# Fitting a two-helix minibinder to a phage tail protein

The site on this phage tail protein poses a problem of mixed chemistry. Its strands and loops set greasy side chains among charged ones, so a binder has to cover nonpolar surface without stranding charges away from water or a partner.

Target sequence: MAVRSRTVVADYLKVGEAFKLMGAGFTDINESPNAKTSTKQYVNDKSPTSSITSYEPEFEFETDQMREQEAIDFICEIGEMHKIGADAETEYIRVDLDKPAQEENSFRARKFNVAIQVDEFGAKDGEMSAKGKLLCKGDLVVGTFNTSTREFTEGFKAKAK

Starting binder, 63 residues: HNSMTLEEIERELERLIREVLRILQKDDREGGMSKEDSRRFQRIIERIIELLDEEEEQRRRRN

Backbone model:
């Protein structure tokens, strides 16, 4: 039993020059930090020693078709047009709505550079769906996201209780 | 004594999270958040945090 039974997040994808909500239409956006370990067992030890050496983060997404959802349109076009390299890359922000910052409408957020991997298109009774992953590139940046202005600023100061 | 049960907290959290996301989606669609929506958003966020803290406290007491 987890101490907290659900995540309270909002996800944003950069489309053009603006961050757009990954909202209705996305059934799940699942985070996999993918920690990599190194395991050693020294001759005189009874058990091995492990350490975390790196992370290869991914966010798995699945959409239902939703008209006029810019984030979904952007993702689908990448897969439909077989876009590669920079044409399949953008910024992604995960906002922790349960961690307010000192500023109004602002929250702790993590910004990632991502490559969008579209793995599958489905069709159900005329409705398109898509599955894939956001493959994180480089280091994440911890900061503050203002949900009213949709601007990200590096650095985070928690709201006092 | 009128504390919510864990089940009641979970149901209310689900409702509030849906409402918060609805406001954000409306804002995204309309290109900005009205002052009324901003106040409602803030109230809902405050309530969500209260319920999350209460849920954690109740789970801690059970262990």
């Amino acid at each position: 039993m987890a101490v907290r039974s659900r995540t309270v997040v909002a996800d944003y994808l950069k489309v053009g020059e603006a961050f757009k909500l990954m909202g209705a239409g996305f059934t799940d956006i699942n985070e996999s930090p993918n920690a990599k370990t190194s395991t050693k067992q020294y001759v005189n030890d009874k058990s091995p020693t492990s350490s975390i050496t790196s992370y290869e983060p991914e966010f798995e997404f699945e959409t239902d078709q939703m008209r006029e959802q810019e984030a979904i349109d952007f993702i689908c076009e990448i897969g439909e047009m077989h876009k590669i390299g920079a044409d399949a890359e953008t910024e992604y922000i995960r906002v922790d709505l349960d961690k307010p910052a000192q500023e109004e409408n602002s929250f702790r957020a993590r910004k990632f550079n991502v490559a969008i991997q579209v793995d599958e298109f489905g069709a159900k009774d005329g409705e398109m769906s898509a599955k894939g992953k956001l493959l994180c590139k480089g280091d994440l940046v911890v900061g503050t996201f203002n949900t009213s202005t949709r601007e990200f600023t590096e650095g985070f100061k928690a709201k006092a209780k | 004594h009128n504390s919510m049960t864990l089940e009641e907290i979970e149901r209310e959290l689900e409702r509030l999270i849906r409402e918060v996301l609805r406001i954000l989606q409306k804002d995204d669609r309309e290109g900005g958040m009205s002052k009324e929506d901003s106040r409602r958003f803030q109230r809902i966020i405050e309530r969500i945090i209260e319920l999350l803290d209460e849920e954690e406290e109740q789970r801690r007491r059970r262990n």

All structures here are computed, and every gain or loss reflects how a prediction model rates the interface, with nothing measured. Each candidate carries swaps chosen by a script and is compared with the template, the best design so far. Residues belong to the binder unless marked as the target's.

## Helix 1 and the target's arginines

What follows from Glu10→Asp, Ile17→Gln and Asp28→Asn, all in helix 1?

Result: A predicted loss, so the template stays. Asp28 packs against the target's Lys20 and Leu21, hydrogen-bonds to the latter's backbone and pairs with the target's Arg150; uncharged Asn28 only grazes them. Positions 10 and 17 also lose their contacts with the target's Arg6. The missing salt bridge is a plausible cause, though not an isolated one.

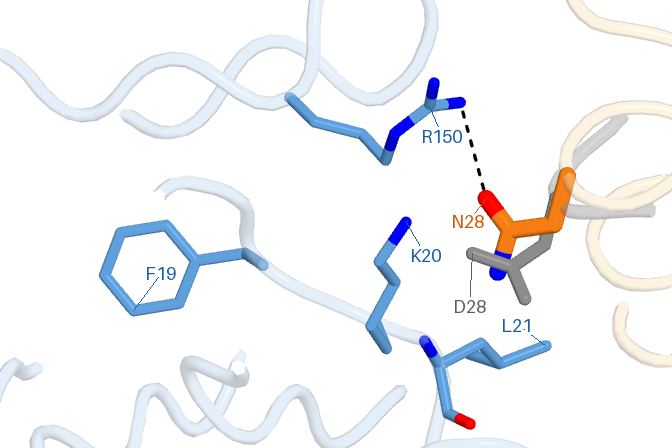
Asp28→Asn near the target's Lys20, Leu21 and Arg150, with the old side chain gray, the new one orange and target residues blue. Only one of the repeated predictions is pictured each time, with dashes for its possible hydrogen bonds; a bond that most other predictions lack is treated as absent in the text.

How does Glu10→Asp fare with Ile17→Val in helix 1 and Glu36→Ala in helix 2?

Result: The set is predicted to be neutral and is not kept. Asp10 trades a backbone hydrogen bond for a salt bridge with the target's Arg6. The smaller Val17 leaves that arginine but still packs on the target's Val8, while position 36 makes no lasting contact in either form.

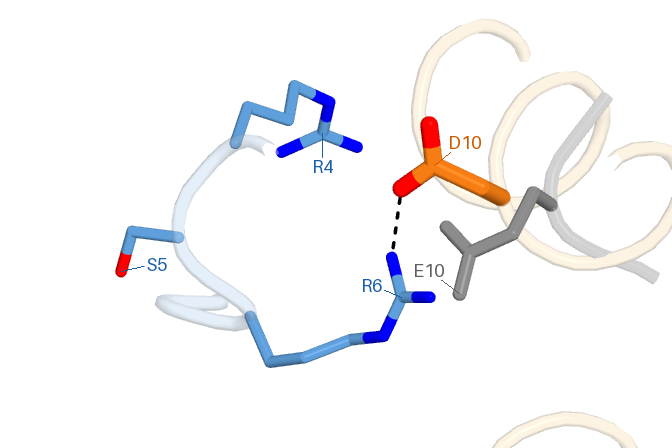
Glu10→Asp beside the target's Arg4, Ser5 and Arg6.

What about Glu10→Leu, Leu13→Glu and Asp27→Tyr along helix 1?

Result: The ranking holds level, and the template stands. Tyr27 packs on the target's Ser148 and Arg150 and hydrogen-bonds to the serine's backbone, where Asp27 made only glancing contact. Leu10 loses the bond to the target's Arg6, and Glu13 finds no partner. These changes may offset one another, or each may matter little.

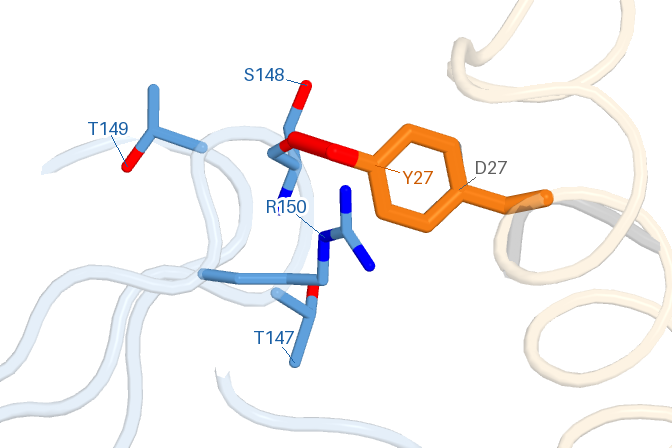
Asp27→Tyr near the target's Thr147, Ser148 and Arg150.

## Where the helices meet the target's strands and loops

What happens when Glu14→Asp in helix 1 joins Leu52→Asp and Arg59→Val in helix 2?

Result: This candidate ranks lower and is dropped. Asp14 and Asp52 form salt bridges with the target's Arg6 and Arg4, respectively. However, Asp52 puts a negative charge beside the target's Asp98, where leucine had packed, and Val59 loses Arg59's packing on the target's Val3. Repulsion and lost packing may outweigh the new ion pairs.

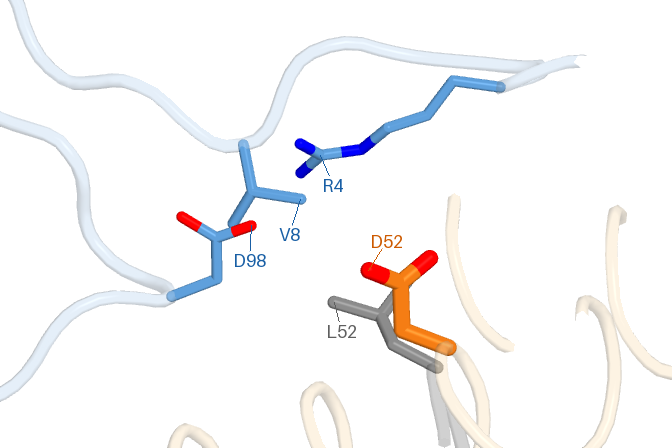
Leu52→Asp among the target's Arg4, Val8 and Asp98.

How do Glu10→Met in helix 1, Met33→Glu in the connecting loop and Ile49→Val in helix 2 perform?

Result: Together they are predicted to be deleterious and are discarded. Ile49 spans the target's Asp98 and Pro100, but valine, a carbon shorter, reaches only the proline. Met10 loses the hydrogen bond to the target's Arg6, and Glu33, like Met33, only skims the surface. Any of the swaps could contribute.

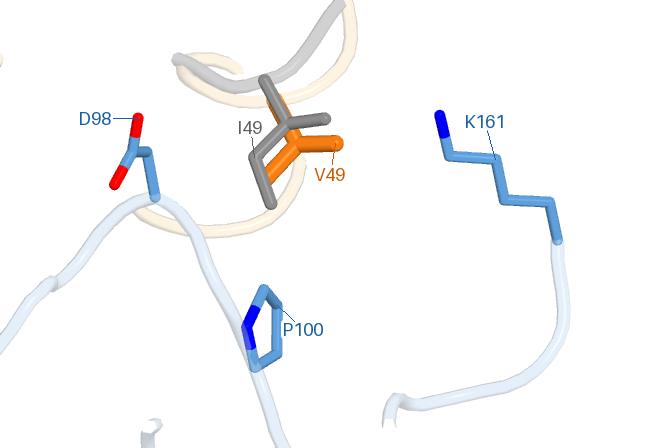
Ile49→Val near the target's Asp98, Pro100 and Lys161.

What comes of Glu14→Asp, Ile17→Phe and Leu24→Phe in helix 1?

Result: A large predicted loss leaves the template in place. Phe17 now reaches the target's Val8, Val9 and Leu97, and Phe24 adds the target's Ala10, Leu21 and Leu97 to its contact with Thr147. Asp14 stays peripheral, while Ile49 loses the target's Asp98. Perhaps the rings are too bulky for the helices to seat properly, despite touching more residues.

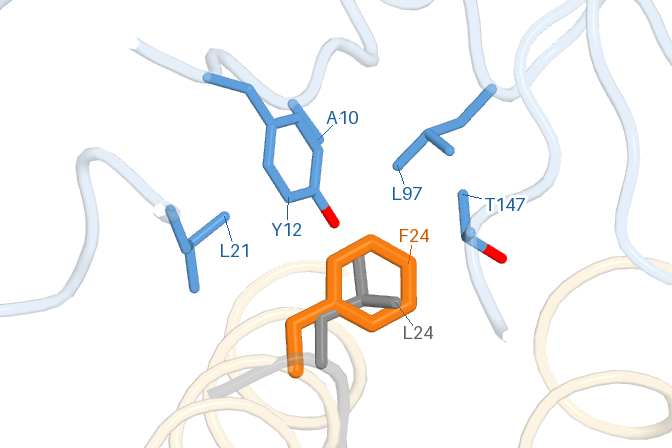
Leu24→Phe among the target's Ala10, Tyr12, Leu21, Leu97 and Thr147.

What does Glu14→Leu do alone in helix 1?

Result: It is predicted to be tolerated, without displacing the template. Leucine packs on the target's Arg6, which glutamate only brushed, and Ser38 gains a hydrogen bond to the target's Glu104. An arginine's carbon stem can accept a greasy neighbor, but that seems to add little here.

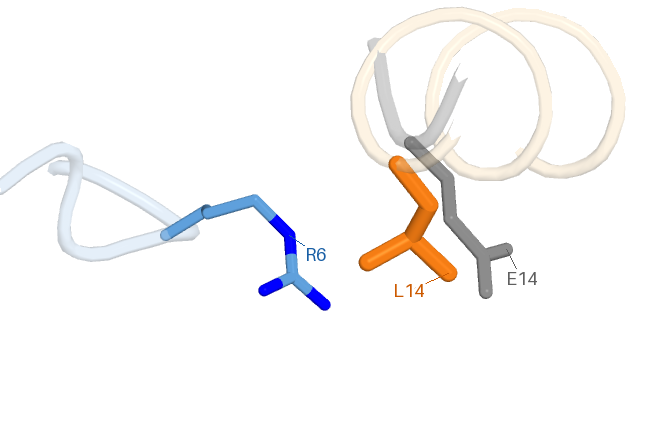
Glu14→Leu beside the target's Arg6.

## The middle of the binding face

What is the effect of Leu21→Asp in helix 1 with Phe41→Tyr and Gln42→Asn in helix 2?

Result: The candidate ranks far lower and is set aside. Asp21 loses leucine's light contact with the target's Val9, Ala10 and Leu21. Tyr41 keeps the target's Phe107 but loses Thr147, and Asn42 keeps the bond to the target's Asn105 but leaves Glu104. The binder shifts, breaking the contacts of Leu24 and Gln25. A charge facing nonpolar surface is one likely culprit, though the swaps cannot be separated.

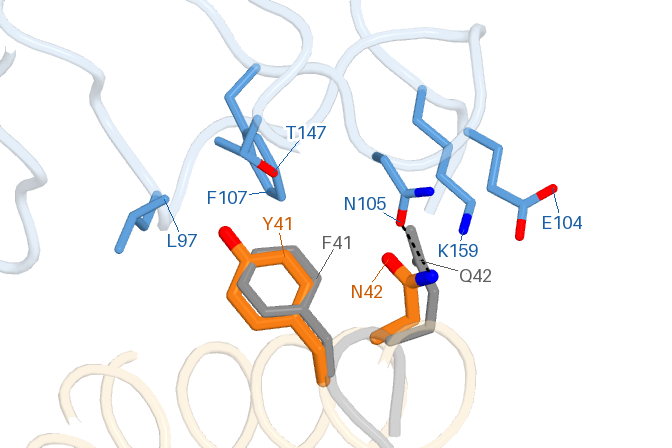
Phe41→Tyr and Gln42→Asn near the target's Glu104, Asn105, Phe107 and Thr147.

Does Gln25→Glu in helix 1 make a difference?

Result: It is predicted to be neutral, so the template is unchanged. Glutamate, similar in shape to glutamine, keeps the hydrogen bond to the backbone of the target's Ala24 and adds packing on the target's Leu21 and Ala24. Elsewhere, Leu52 gains the target's Arg6 as Ile48 loses the target's Val8.

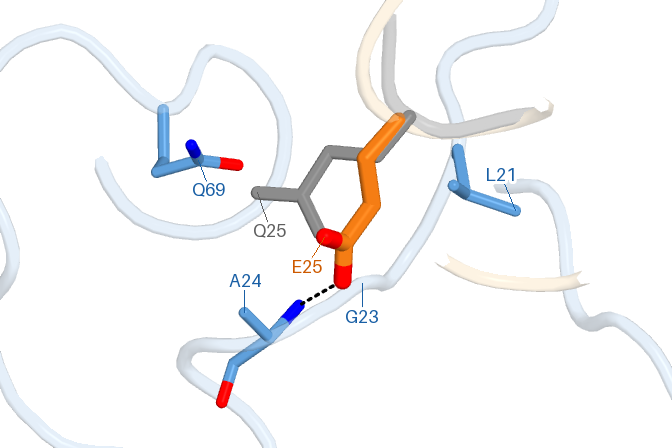
Gln25→Glu beside the target's Leu21, Gly23 and Ala24.

And Leu24→Thr, one position earlier in helix 1?

Result: This lone swap is predicted to be severely damaging and is rejected. Leu24 packs on the target's Thr147, but with threonine the model cannot place the binder reliably. A short, polar side chain probably leaves a nonpolar space unfilled. Since phenylalanine also appeared in a large loss, the position may need leucine's particular size.

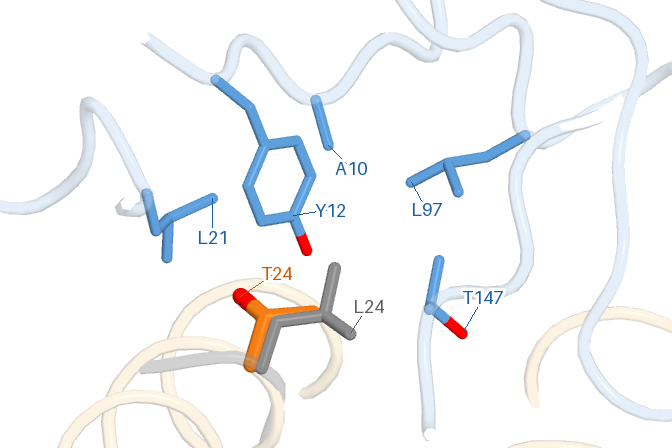
Leu24→Thr, laid onto the earlier design's pose, near the target's Ala10, Tyr12, Leu21, Leu97 and Thr147.

## Around the target's Arg6, Val8 and Pro100

What happens when Glu14→Arg reverses a charge in helix 1?

Result: The ranking is essentially unchanged, and the swap is not adopted. Glu14's faint contact with the target's Arg6 disappears. That arginine loses Ile17 but meets Leu52 and forms a salt bridge with Glu55, suggesting that it can accept several partners.

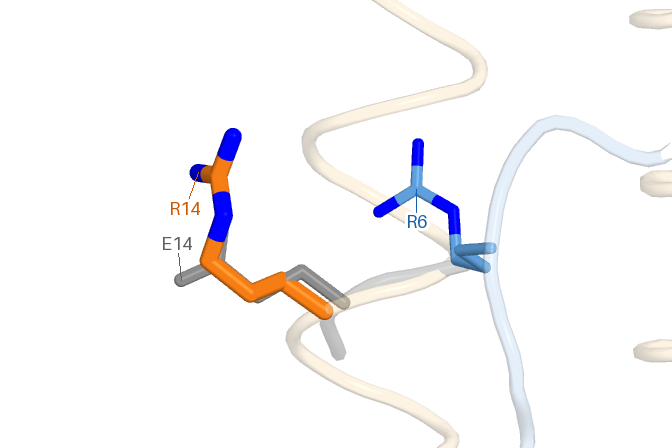
Glu14→Arg near the target's Arg6.

How does Ile48→Thr fare in helix 2?

Result: It is predicted to be tolerated, and the template remains. The smaller, polar threonine only grazes the target's Val8, where isoleucine packed, and Ile17 slips off the target's Arg6. Those contacts appear dispensable.

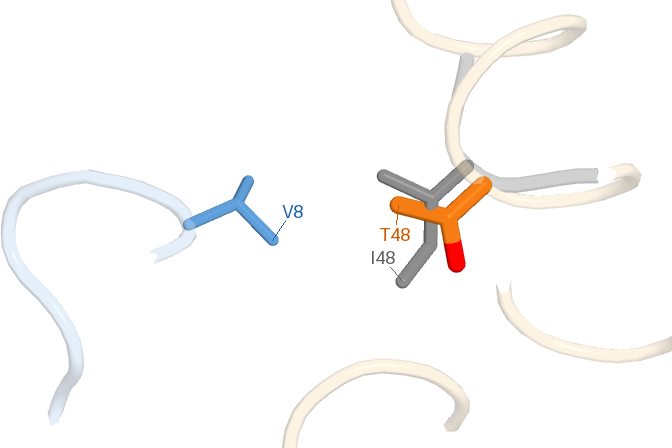
Ile48→Thr beside the target's Val8.

What about Leu13→Ile and Glu14→Arg in helix 1, with Ile49→Thr in helix 2?

Result: The trio ranks lower and goes no further. Ile13 loses a marginal contact with the target's Arg6, on which Arg14 now packs. Thr49 loses both the target's Asp98 and Pro100. Because Arg14 alone is neutral and Val49 also accompanied a loss, shortening position 49 is the likeliest explanation.

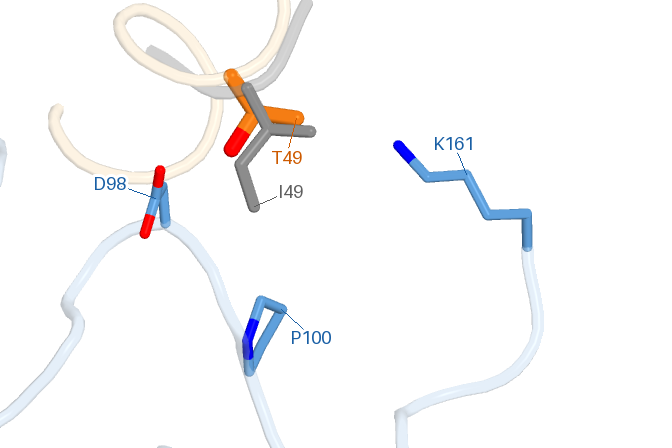
Ile49→Thr near the target's Asp98, Pro100 and Lys161.

## Helix 1's central turns and the tail of helix 2

What comes of Leu21→Met and Gln25→Glu in helix 1, plus Arg62→Ala at the end of helix 2?

Result: A predicted gain makes this the new template, with all three swaps carried forward. Flexible, nonpolar Met21 packs on the target's Leu21, which the binder's leucine only brushed. Glu25 repeats its earlier contacts, position 62 stays clear of the target, and Ile48 loosens from the target's Val8. With Glu25 neutral alone, methionine's fit is an appealing explanation, but Ala62 or the combination could matter.

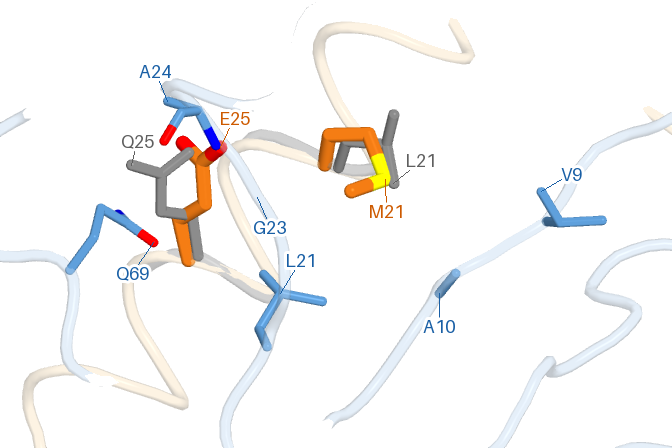
Leu21→Met and Gln25→Glu near the target's Ala10, Leu21 and Ala24.

How does this template respond to Leu24→Ser in helix 1 with Leu52→Tyr and Glu56→Asp in helix 2?

Result: The predicted loss is large, and none is kept. In the template, Leu24 packs on the target's Thr147, Leu52 on its Arg6, and Glu56 on its Ala2 and Arg4. The candidate has no dependable modelled position. Small, polar Ser24 echoes threonine there and may be enough to explain this.

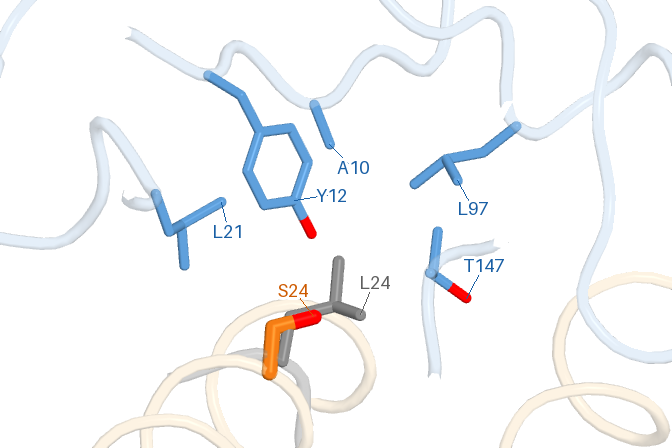
Leu24→Ser, laid onto the earlier design's pose, near the target's Ala10, Tyr12, Leu21, Leu97 and Thr147.

What do Ile48→Met, Glu55→Gln and Glu56→Asp do in helix 2?

Result: They are predicted to be neutral and are left behind. The longer Met48 packs on the target's Val8 and Leu97. Gln55 loses the hydrogen bond to the target's Ser5, while Asp56 takes up bonding to that serine and pairs with the target's Arg4. The polar contacts seem interchangeable here.

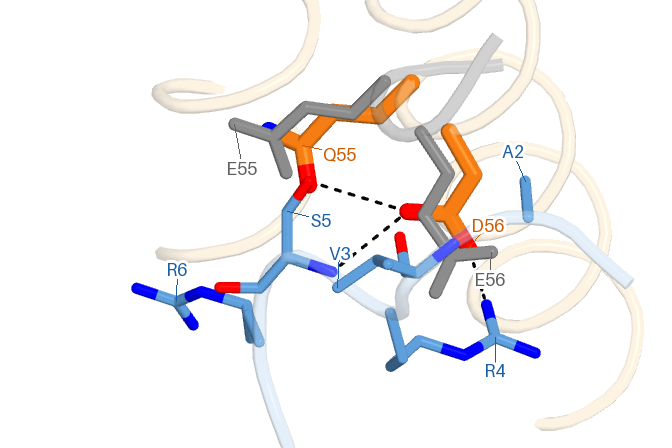
Glu55→Gln and Glu56→Asp beside the target's Arg4, Ser5 and Arg6.

## The edges of the interface

What follows from Glu10→Asp in helix 1 with Ile44→Leu and Arg59→Glu in helix 2?

Result: The candidate ranks about level, so the template holds. Asp10 preserves the salt bridge that Glu10 makes with the target's Arg6 in this template. Position 44 stays out of contact, and position 59 merely brushes the target's Met1 and Ala2 instead of Ser5.

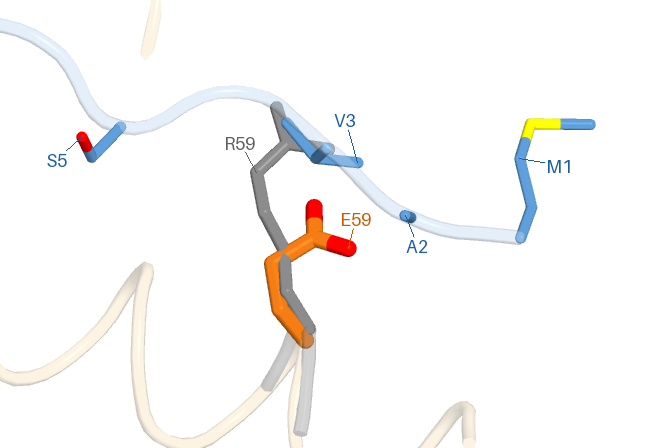
Arg59→Glu near the target's Met1, Ala2, Val3 and Ser5.

What does Asp27→Ala do near the end of helix 1?

Result: It is predicted to be advantageous and becomes the template. Asp27's salt bridge with the target's Arg150 disappears, and alanine only grazes the target's Thr147. However, Met33 now packs on that threonine and forms a backbone hydrogen bond with the target's Ser148, while Phe41 gains the target's Asn105. Removing the charge may let the loop settle closer, with Asp28 still serving the arginine. Tyr27, also uncharged, brought no gain, but it is bulkier and came with other swaps.

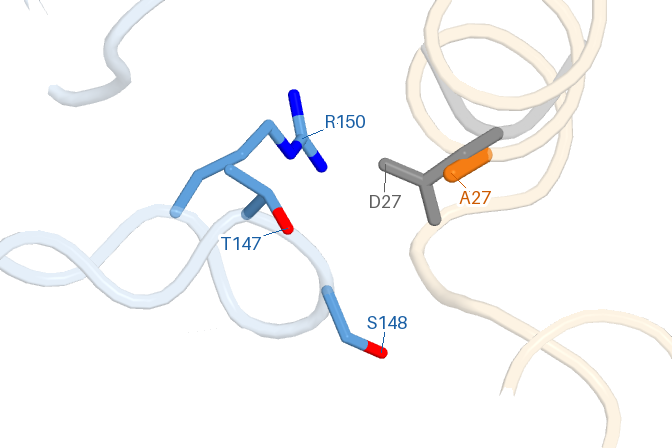
Asp27→Ala beside the target's Thr147, Ser148 and Arg150.

## What the target asks of a binder

The best design overall carries Leu21→Met, Gln25→Glu, Asp27→Ala and Arg62→Ala. It ranks far above the start, and its interface is predicted with confidence.

Final binder: HNSMTLEEIERELERLIREVMRILEKADREGGMSKEDSRRFQRIIERIIELLDEEEEQRRRAN

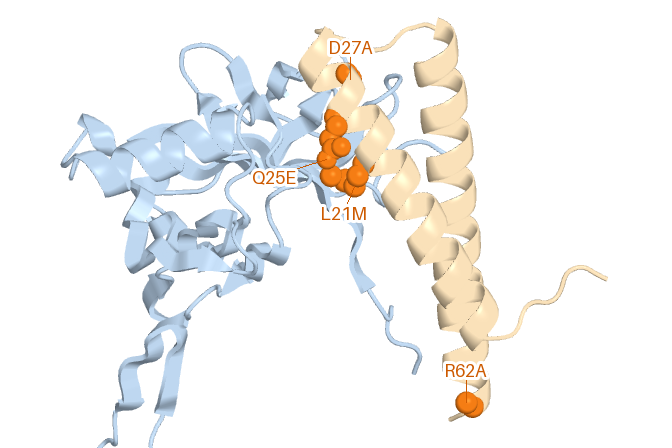
The final complex, with the target pale blue, the binder pale orange and side chains that differ from the start as orange spheres.

The predictions favor a nonpolar center with well-fitted side chains. The clearest case is Leu24 against the target's Thr147. With less certainty, they favor Met21 on the target's Leu21, Phe41 on its Phe107 and Thr147, and Ile49 across its Asp98 and Pro100. Ile17 and Ile45 add packing on the target's Val8 and Phe107, respectively.

Around that center, the favored design offers acids to the target's arginines: Asp28 to Arg150, Glu10 to Arg6, and Asp53 and Glu56 to Arg4. Glu25 hydrogen-bonds to the backbone of the target's Ala24, and Ser38 and Gln42 to the target's Glu104. Small, uncharged alanine is preferred at 27, while positions 10, 14 and 48 accept some variety.

The predictions argue against small polar residues at 24. Judging from combined swaps, they also discourage aromatic rings at both 17 and 24, shorter side chains at 49, aspartate at 21 or 52, and loss of the charge at 28. An extra contact or salt bridge does not by itself bring a predicted gain.